The target is a bacteriocin immunity protein from Loigolactobacillus.

Target sequence: MMTKQVKVQQLELLTKWALADPAINTDVELVTLLREIQVAAVKGQLFYDDRQQFQPLVSRYTRQHQMRTPTVLTKLLALVRTPRAWSGL

Starting binder sequence: HSREEELRELREKFRIILKILRRIKKRLSEEDAEALEAIIEFFEDDMKEPEDPRELKRAMRSFFRQLMEIFPGDEDLVEIVRRLYRYFIA

Co-folded model of the target and the binder:
């Protein structure tokens, strides 16, 4: 079971690792959003990707890197996913 | 031709894999099921982009690697993922 406190700790750890990764930290748009997630986590707050901004950035990164998605980004995708996200027509 | 046919076969295999995983999702904890669905949604969209079978196969390998790395404590899921990889990819 993952409590809010554990989720916040995971967000902080994963953003720290992603921001330290030289393969990731040259992507300005990814870094910008990762820092927003990290700032929220440092304040003890969850982050939800309500505007669905994170998934397209990870998708773009993946296409630029031989369809390889870093595990740290996939874990972050799961943690920031909005519950019952509208798949919308 | 054989390139277009291979691409079509790989996409059909992926569709079947996702169908199996969504059935398994129903037996997971709420937290694990939510994580699995997020991963499925992400890769389902990404699998529409490759037009080269080699690239699509690479994306499928990445998908299986992610599943095994994210859920290492769920032996049932890991075993199913390993069997799906052997059957469809290896």
């Amino acid at each position: 079971m993952m409590t809010k406190q554990v989720k916040v700790q995971q967000l902080e750890l994963l953003t720290k690792w992603a921001l330290a990764d030289p393969a990731i930290n040259t992507d300005v748009e990814l870094v910008t959003l990762l820092r927003e997630i990290q700032v929220a986590a440092v304040k003890g707050q969850l982050f939800y990707d309500d505007r669905q901004q994170f998934q397209p950035l990870v998708s773009r990164y993946t296409r630029q890197h031989q369809m390889r998605t870093p595990t740290v980004l996939t874990k972050l995708l799961a943690l920031v996913r909005t519950p019952r996200a509208w798949s919308g027509l | 031709h054989s390139r277009e046919e291979e691409l079509r076969e790989l996409r059909e295999k992926f569709r079947i894999i996702l169908k199996i995983l969504r059935r398994i999702k129903k037996r997971l904890s709420e937290e694990d099921a939510e994580a699995l669905e997020a991963i499925i949604e992400f890769f389902e969209d990404d699998m529409k982009e490759p037009e080269d079978p080699r690239e699509l196969k690479r994306a499928m390998r990445s998908f299986f690697r992610q599943l095994m790395e994210i859920f290492p404590g769920d032996e049932d899921l890991v075993e199913i993922v390993r069997r799906l990889y052997r059957y469809f990819i290896a």

All structures and binding outcomes described here were computed, not measured.

The first step paired Ile39→Ala in the binder's second helix with Glu69→Asp in its third, and predicted affinity decreased. Both swaps shortened a side chain, but neither the starting design nor this variant could be placed reliably on the target, so no contact explained the loss. The start remained the parent sequence, the best design so far and the basis for the next step.

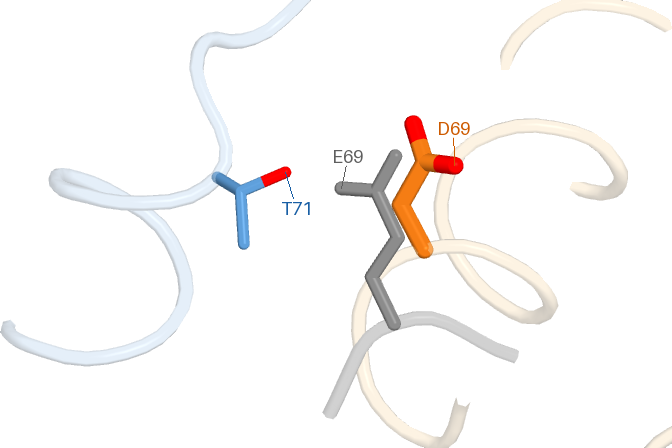
Glu69→Asp near target Thr71, with the old side chain in gray, the new one in orange and the target's residues in blue. These views use one predicted model apiece and draw its polar contacts as dashes; the text follows the consensus of the predictions, so the two can differ.

Ala35→Glu, Phe42→Leu, Arg65→Ser and Phe88→Tyr, spread over three binder helices, left predicted affinity about the same. The binder still had no dependable position on the target, so this said little about what each site needed. None was kept.

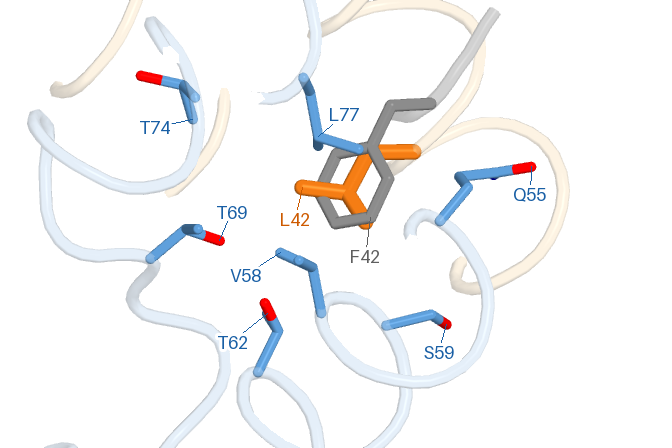
Phe42→Leu among target residues including Gln55, Val58, Ser59 and Leu77.

With Glu37→Gly alone, predicted affinity decreased. Glycine tends to destabilize helices and may have done so in the second helix, but there was no trustworthy model of the complex to support an explanation.

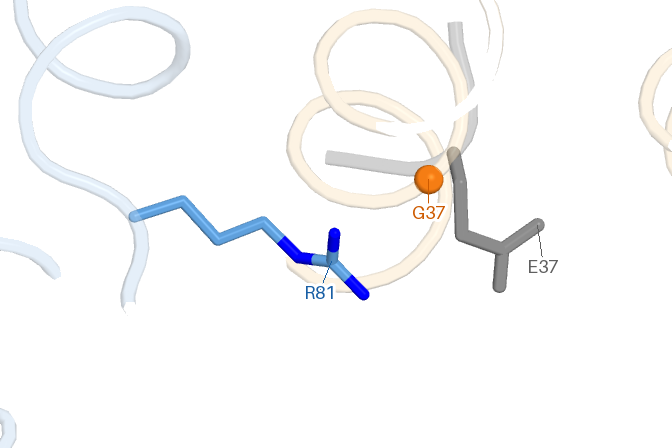
Glu37→Gly beside target Arg81.

Arg65→Gln made no real difference to predicted affinity. Removing this positive charge from the third helix left the binding mode unresolved, and the parent sequence stayed as it was.

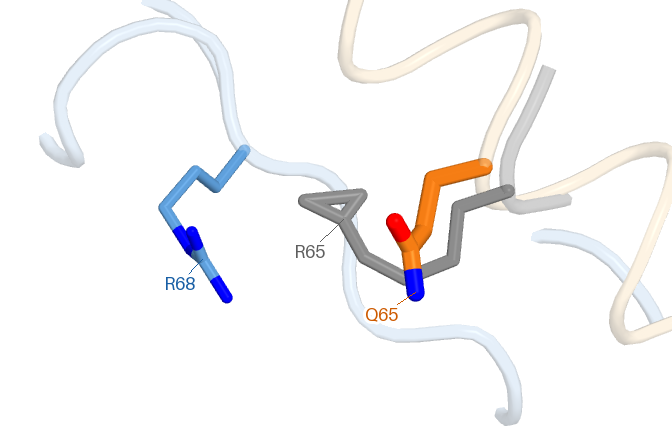
Arg65→Gln beside target Arg68.

Next came Glu31→Asp and Ser62→Asn, and the modelled interface improved. The binder now sat in a well-defined position. Asp31, in the second helix, lay against the target's N-terminal Met1 and Met2 and hydrogen-bonded to their backbone. Asn62, in the third, rested against Met67 and Arg68 in a target loop and hydrogen-bonded to Thr69, including its backbone.

Asparagine reaches farther than serine, and its amide can both donate and accept hydrogen bonds, a good match for an exposed loop. Either swap could have driven the gain, and both entered the parent sequence.

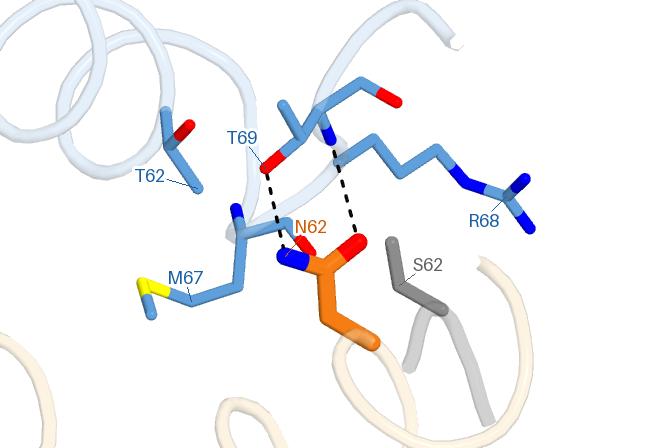
Ser62→Asn with target Thr62, Met67, Arg68 and Thr69.

Asp31→Ile lowered predicted affinity. Isoleucine still touched target Met1, but it lost Met2 and could not make aspartate's hydrogen bonds to the backbone. Even beside methionines, a polar group seemed more useful than a greasy one, so Asp31 stayed.

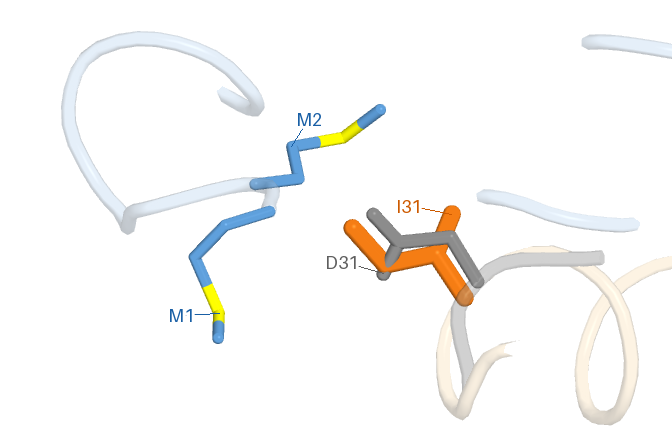
Asp31→Ile next to target Met1 and Met2.

After Glu41→Tyr and Ala59→Val, predicted affinity decreased sharply. In the parent sequence, Glu41 had formed a salt bridge with target Arg81, while Ala59 had only grazed target Met67. The variant no longer settled into a reliable position. Added bulk at either site may have crowded the interface, but the two effects could not be separated, and both swaps were dropped.

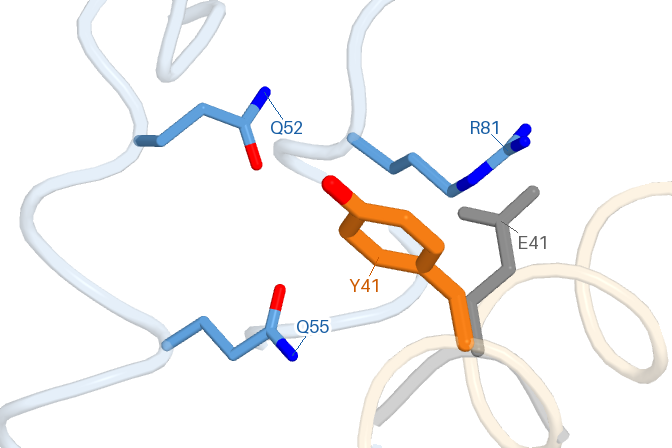
Glu41→Tyr with target Gln52, Gln55 and Arg81.

Ala35→Phe came with Ile70→Ser, and the modelled interface deteriorated severely. Binder Ala35 had been just within reach of target Ala78, and Ile70 had leaned on Thr74 and Lys75 of the same target helix. Afterwards the binding mode was again uncertain. The large ring may have lacked room, or serine may have offered too little nonpolar surface. Neither was retained.

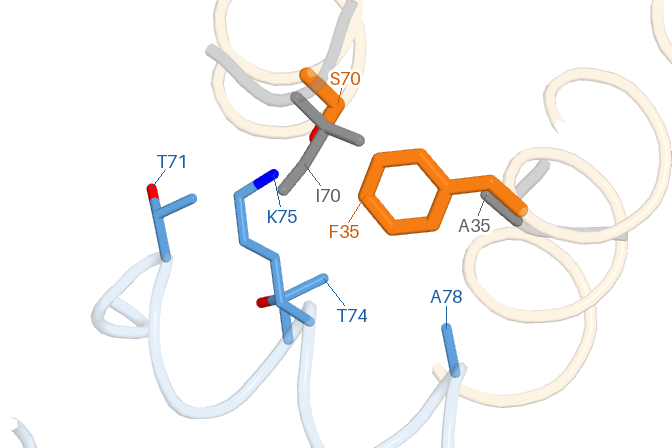
Ala35→Phe and Ile70→Ser facing target Thr71, Thr74, Lys75 and Ala78.

Predicted affinity increased with Asp46→Asn and Glu49→Phe, both toward the end of the second helix. Asn46 kept the hydrogen bond to target Ser59 but gave up aspartate's salt bridge and backbone hydrogen bond with target Arg63. Phe49 lay against Arg63, as the glutamate had. Elsewhere, binder Arg58 picked up target Gln66 and binder Ala59 closed in on Met67, while binder Gln66 let go of Thr69.

An aromatic ring offers a broad face for an arginine to lie on, which may have outweighed the lost charge pairing. The swaps were not tested separately, and they went forward together.

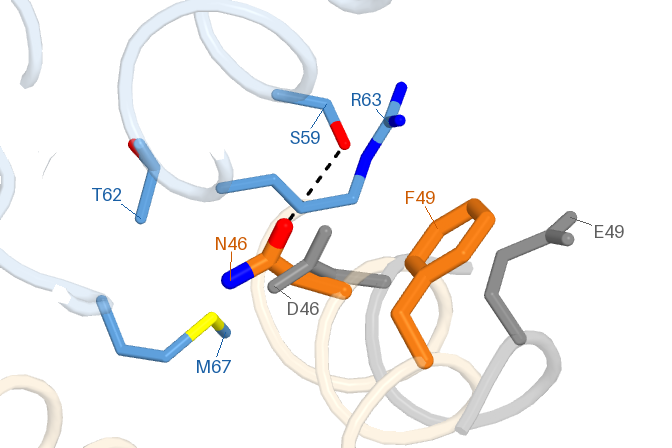
Asp46→Asn and Glu49→Phe with target Ser59, Thr62, Arg63 and Met67.

Ile70→Val trimmed a single carbon from the third helix, and the modelled interface improved. Valine stayed against target Thr74 but no longer reached Lys75. Nearby, binder Gln66 regained target Thr69 and binder Glu69 met Thr71, although binder Asp45 lost a hydrogen bond to Gln55. A smaller side chain that was still hydrophobic may have let the helix sit more snugly. Val70 joined the parent sequence.

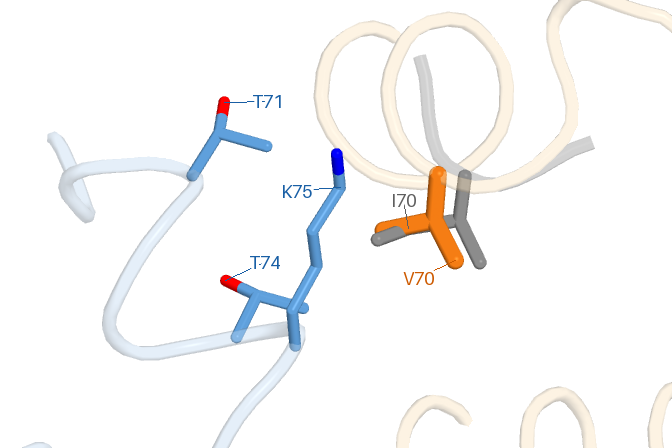
Ile70→Val with target Thr71, Thr74 and Lys75.

When Phe42→Gln was combined with Arg58→His, predicted affinity decreased. Binder Phe42 had nestled among target Gln55, Val58, Ser59 and Leu77. Glutamine kept Ser59 and Leu77 and hydrogen-bonded to Thr62 and Thr69, but it lost Gln55 and Val58. His58 exchanged arginine's packing against target Met67 for a hydrogen bond to the backbone of target Gln66.

The new polar contacts apparently did not make up for the lost packing. Binder Asn62 also lost its hold on the Thr69 backbone, so the cost may have been spread over several sites. The parent sequence was unchanged.

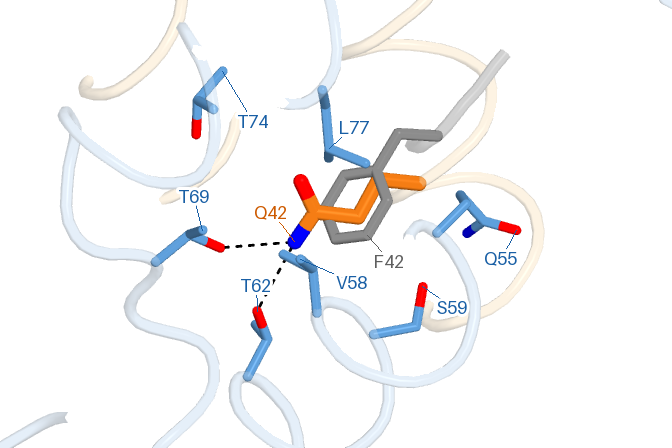
Phe42→Gln among target Gln55, Val58, Ser59, Thr62, Thr69, Thr74 and Leu77.

Under Asp45→Glu, predicted affinity held steady. Aspartate had only brushed target Gln55 and Ser59, and glutamate brushed Gln55 alone. Binder Glu41 gained a backbone hydrogen bond with Gln55 and Asn62 moved against Thr69, with no net benefit. Position 45 seemed peripheral enough to accept either acid, and the swap was not adopted.

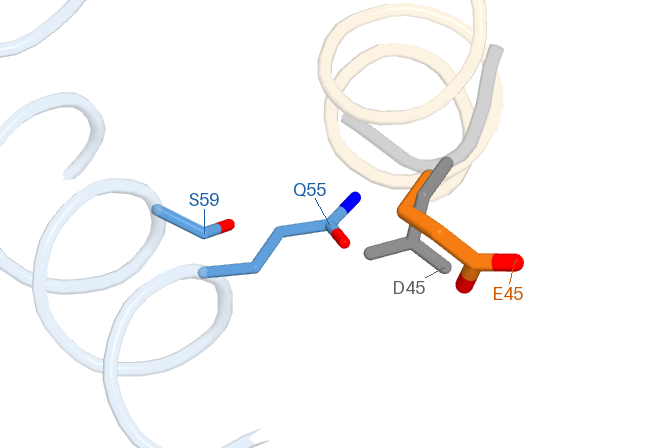
Asp45→Glu near target Gln55 and Ser59.

The next step joined Asp31→Val, Ala35→Trp, Phe49→Gln and Arg58→Lys, and predicted affinity fell steeply. Val31 touched only target Met1 and lacked the hydrogen bond to the Met2 backbone, much like the earlier isoleucine. Gln49 hardly reached target Arg63, while Lys58 preserved the contact with Met67.

Trp35 spread across target Met2, Lys75, Ala78 and Leu79, yet binder Glu37 and Ala38 came away from Arg81, and Ala59 from Met67. The tryptophan may have propped the surfaces apart, though no single swap could be blamed. All were discarded.

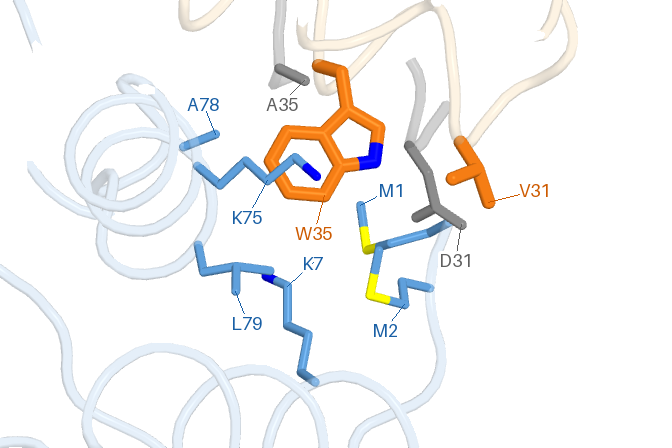
Asp31→Val and Ala35→Trp with target Met1, Met2, Lys7, Lys75, Ala78 and Leu79.

Asn62→Glu on its own caused a large decrease in predicted affinity. Asparagine had hydrogen-bonded to the backbone of target Met67 and Thr69, and to Thr69 itself, while packing against Met67 and Arg68. Glutamate retained only the Arg68 packing and the Thr69 backbone bond. Farther along the helix, binder Gln66, Glu69 and Val70 all lost target contacts, and small gains at Phe42 and Asp45 did not compensate.

Glutamate is longer and its carboxylate cannot donate a hydrogen bond, so it probably fitted the loop poorly despite the positive Arg68 next door. Asn62 stayed.

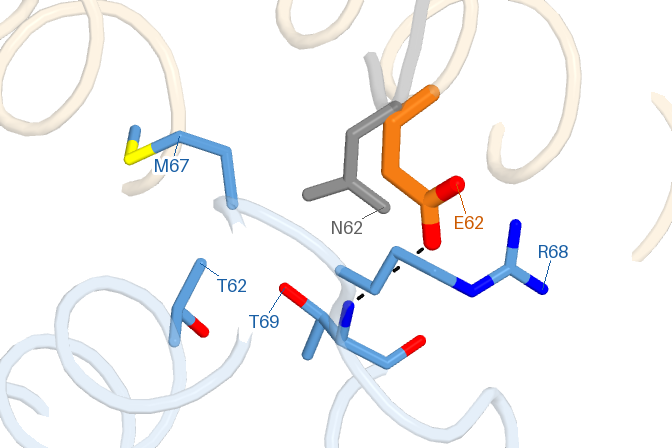
Asn62→Glu against target Thr62, Met67, Arg68 and Thr69.

Glu37→Gly, Glu41→Gly, Phe43→Gly and Asp45→Glu, all in the second helix, together increased predicted affinity. Position 37 lost its contact with target Arg81, and position 41 traded its Arg81 salt bridge for a backbone hydrogen bond with Gln55. Position 43 lost a faint touch on Thr69, and position 45 remained marginal. Binder Asp31 gained a salt bridge with target Lys7 while loosening against Met1 and Met2, and Val70 reached Ala78 as binder Ala38 left it.

Removing side chains may have let the binder settle differently, but the contacts gave no clear cause. Glu37→Gly alone had lowered predicted affinity in the starting design, and Asp45→Glu alone had been neutral. The whole set was carried forward.

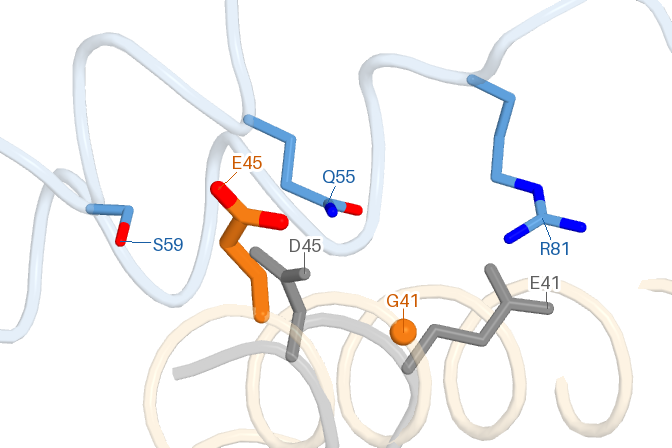
Glu41→Gly and Asp45→Glu with target Gln55, Ser59 and Arg81.

Pro53→Ala in the third helix and Ala90→Asn at the binder's C-terminus left the modelled interface about as good as before. Neither position had a lasting contact with the target, before or after. Binder Pro50 and Ala59 slipped off target Met67 at no evident cost, and the parent sequence was retained.

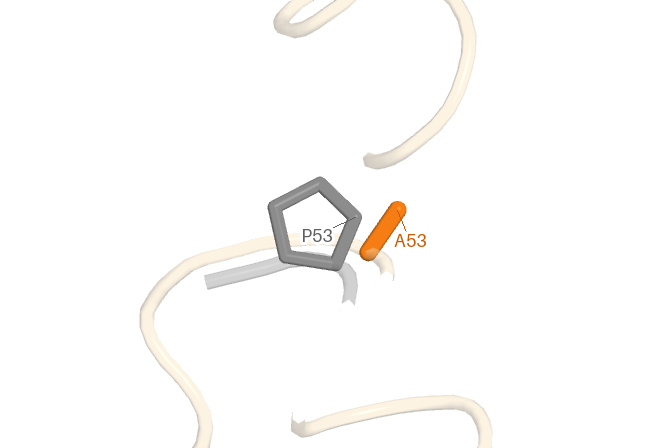
Pro53→Ala, with no target residue close enough to be drawn.

With Phe49→Lys and Leu77→Ala, the modelled interface deteriorated. Lys49 still lay against target Arg63 but brought a positive charge close to it, and neighbouring Pro50 lost target Met67. Repulsion was a plausible cause. Binder position 77, in the fourth helix, made no sustained target contact in either form, though shrinking its leucine could have weakened the binder's own fold. Neither swap was kept.

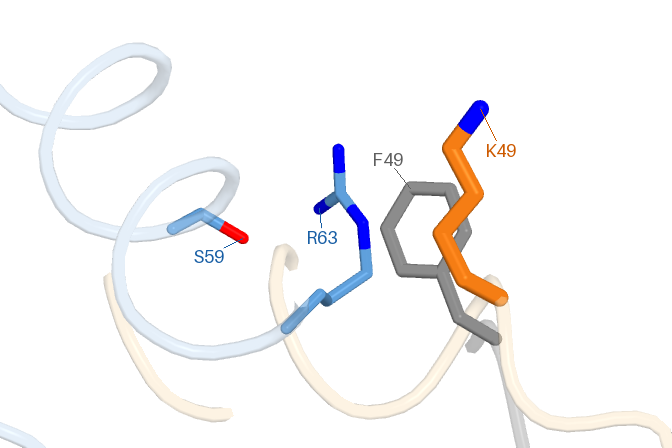
Phe49→Lys near target Ser59 and Arg63.

The best design overall was the parent sequence carrying Glu31→Asp, Glu37→Gly, Glu41→Gly, Phe43→Gly, Asp45→Glu, Asp46→Asn, Glu49→Phe, Ser62→Asn and Ile70→Val. Its predicted affinity was far higher than the start's, and its interface was modelled with confidence.

Final binder sequence: HSREEELRELREKFRIILKILRRIKKRLSEDDAEALGAIIGFGEENMKFPEDPRELKRAMRNFFRQLMEVFPGDEDLVEIVRRLYRYFIA

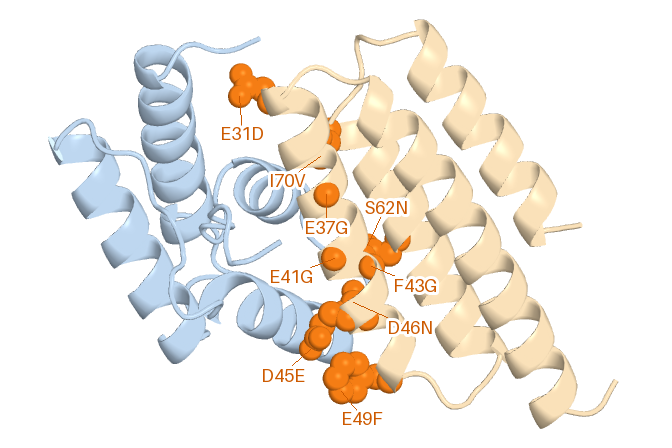
The final complex, with the target in pale blue, the binder in pale orange and side chains that differ from the start as orange spheres.

Against this target, the predictions favored an interface carried by the binder's second and third helices. Single swaps gave the clearest support to Asn62, a compact amide bonding to the target's Met67–Thr69 loop; Asp31, a short acid meeting the Met2 backbone and Lys7; and Val70, a small hydrophobe facing the helix bearing Thr74 and Ala78. Combined swaps suggested an aromatic ring at binder position 42 against target Val58 and Leu77, another at 49 against Arg63, and a hydrogen-bonding side chain at 46 for Ser59. Around these, binder Pro50, Arg58 and Ala59 covered target Met67, while binder Gln66 and Glu69 hydrogen-bonded to Thr74 and Thr71.

The predictions argued against glutamate at binder position 62 and a branched hydrophobe at 31. Less certainly, they disfavored bulky rings at 35 or 41, a positive charge at 49 and small or polar replacements such as serine at 70 and glutamine at 42. Salt bridges to target Arg63 and Arg81 appeared dispensable, since predicted affinity increased in steps that gave them up.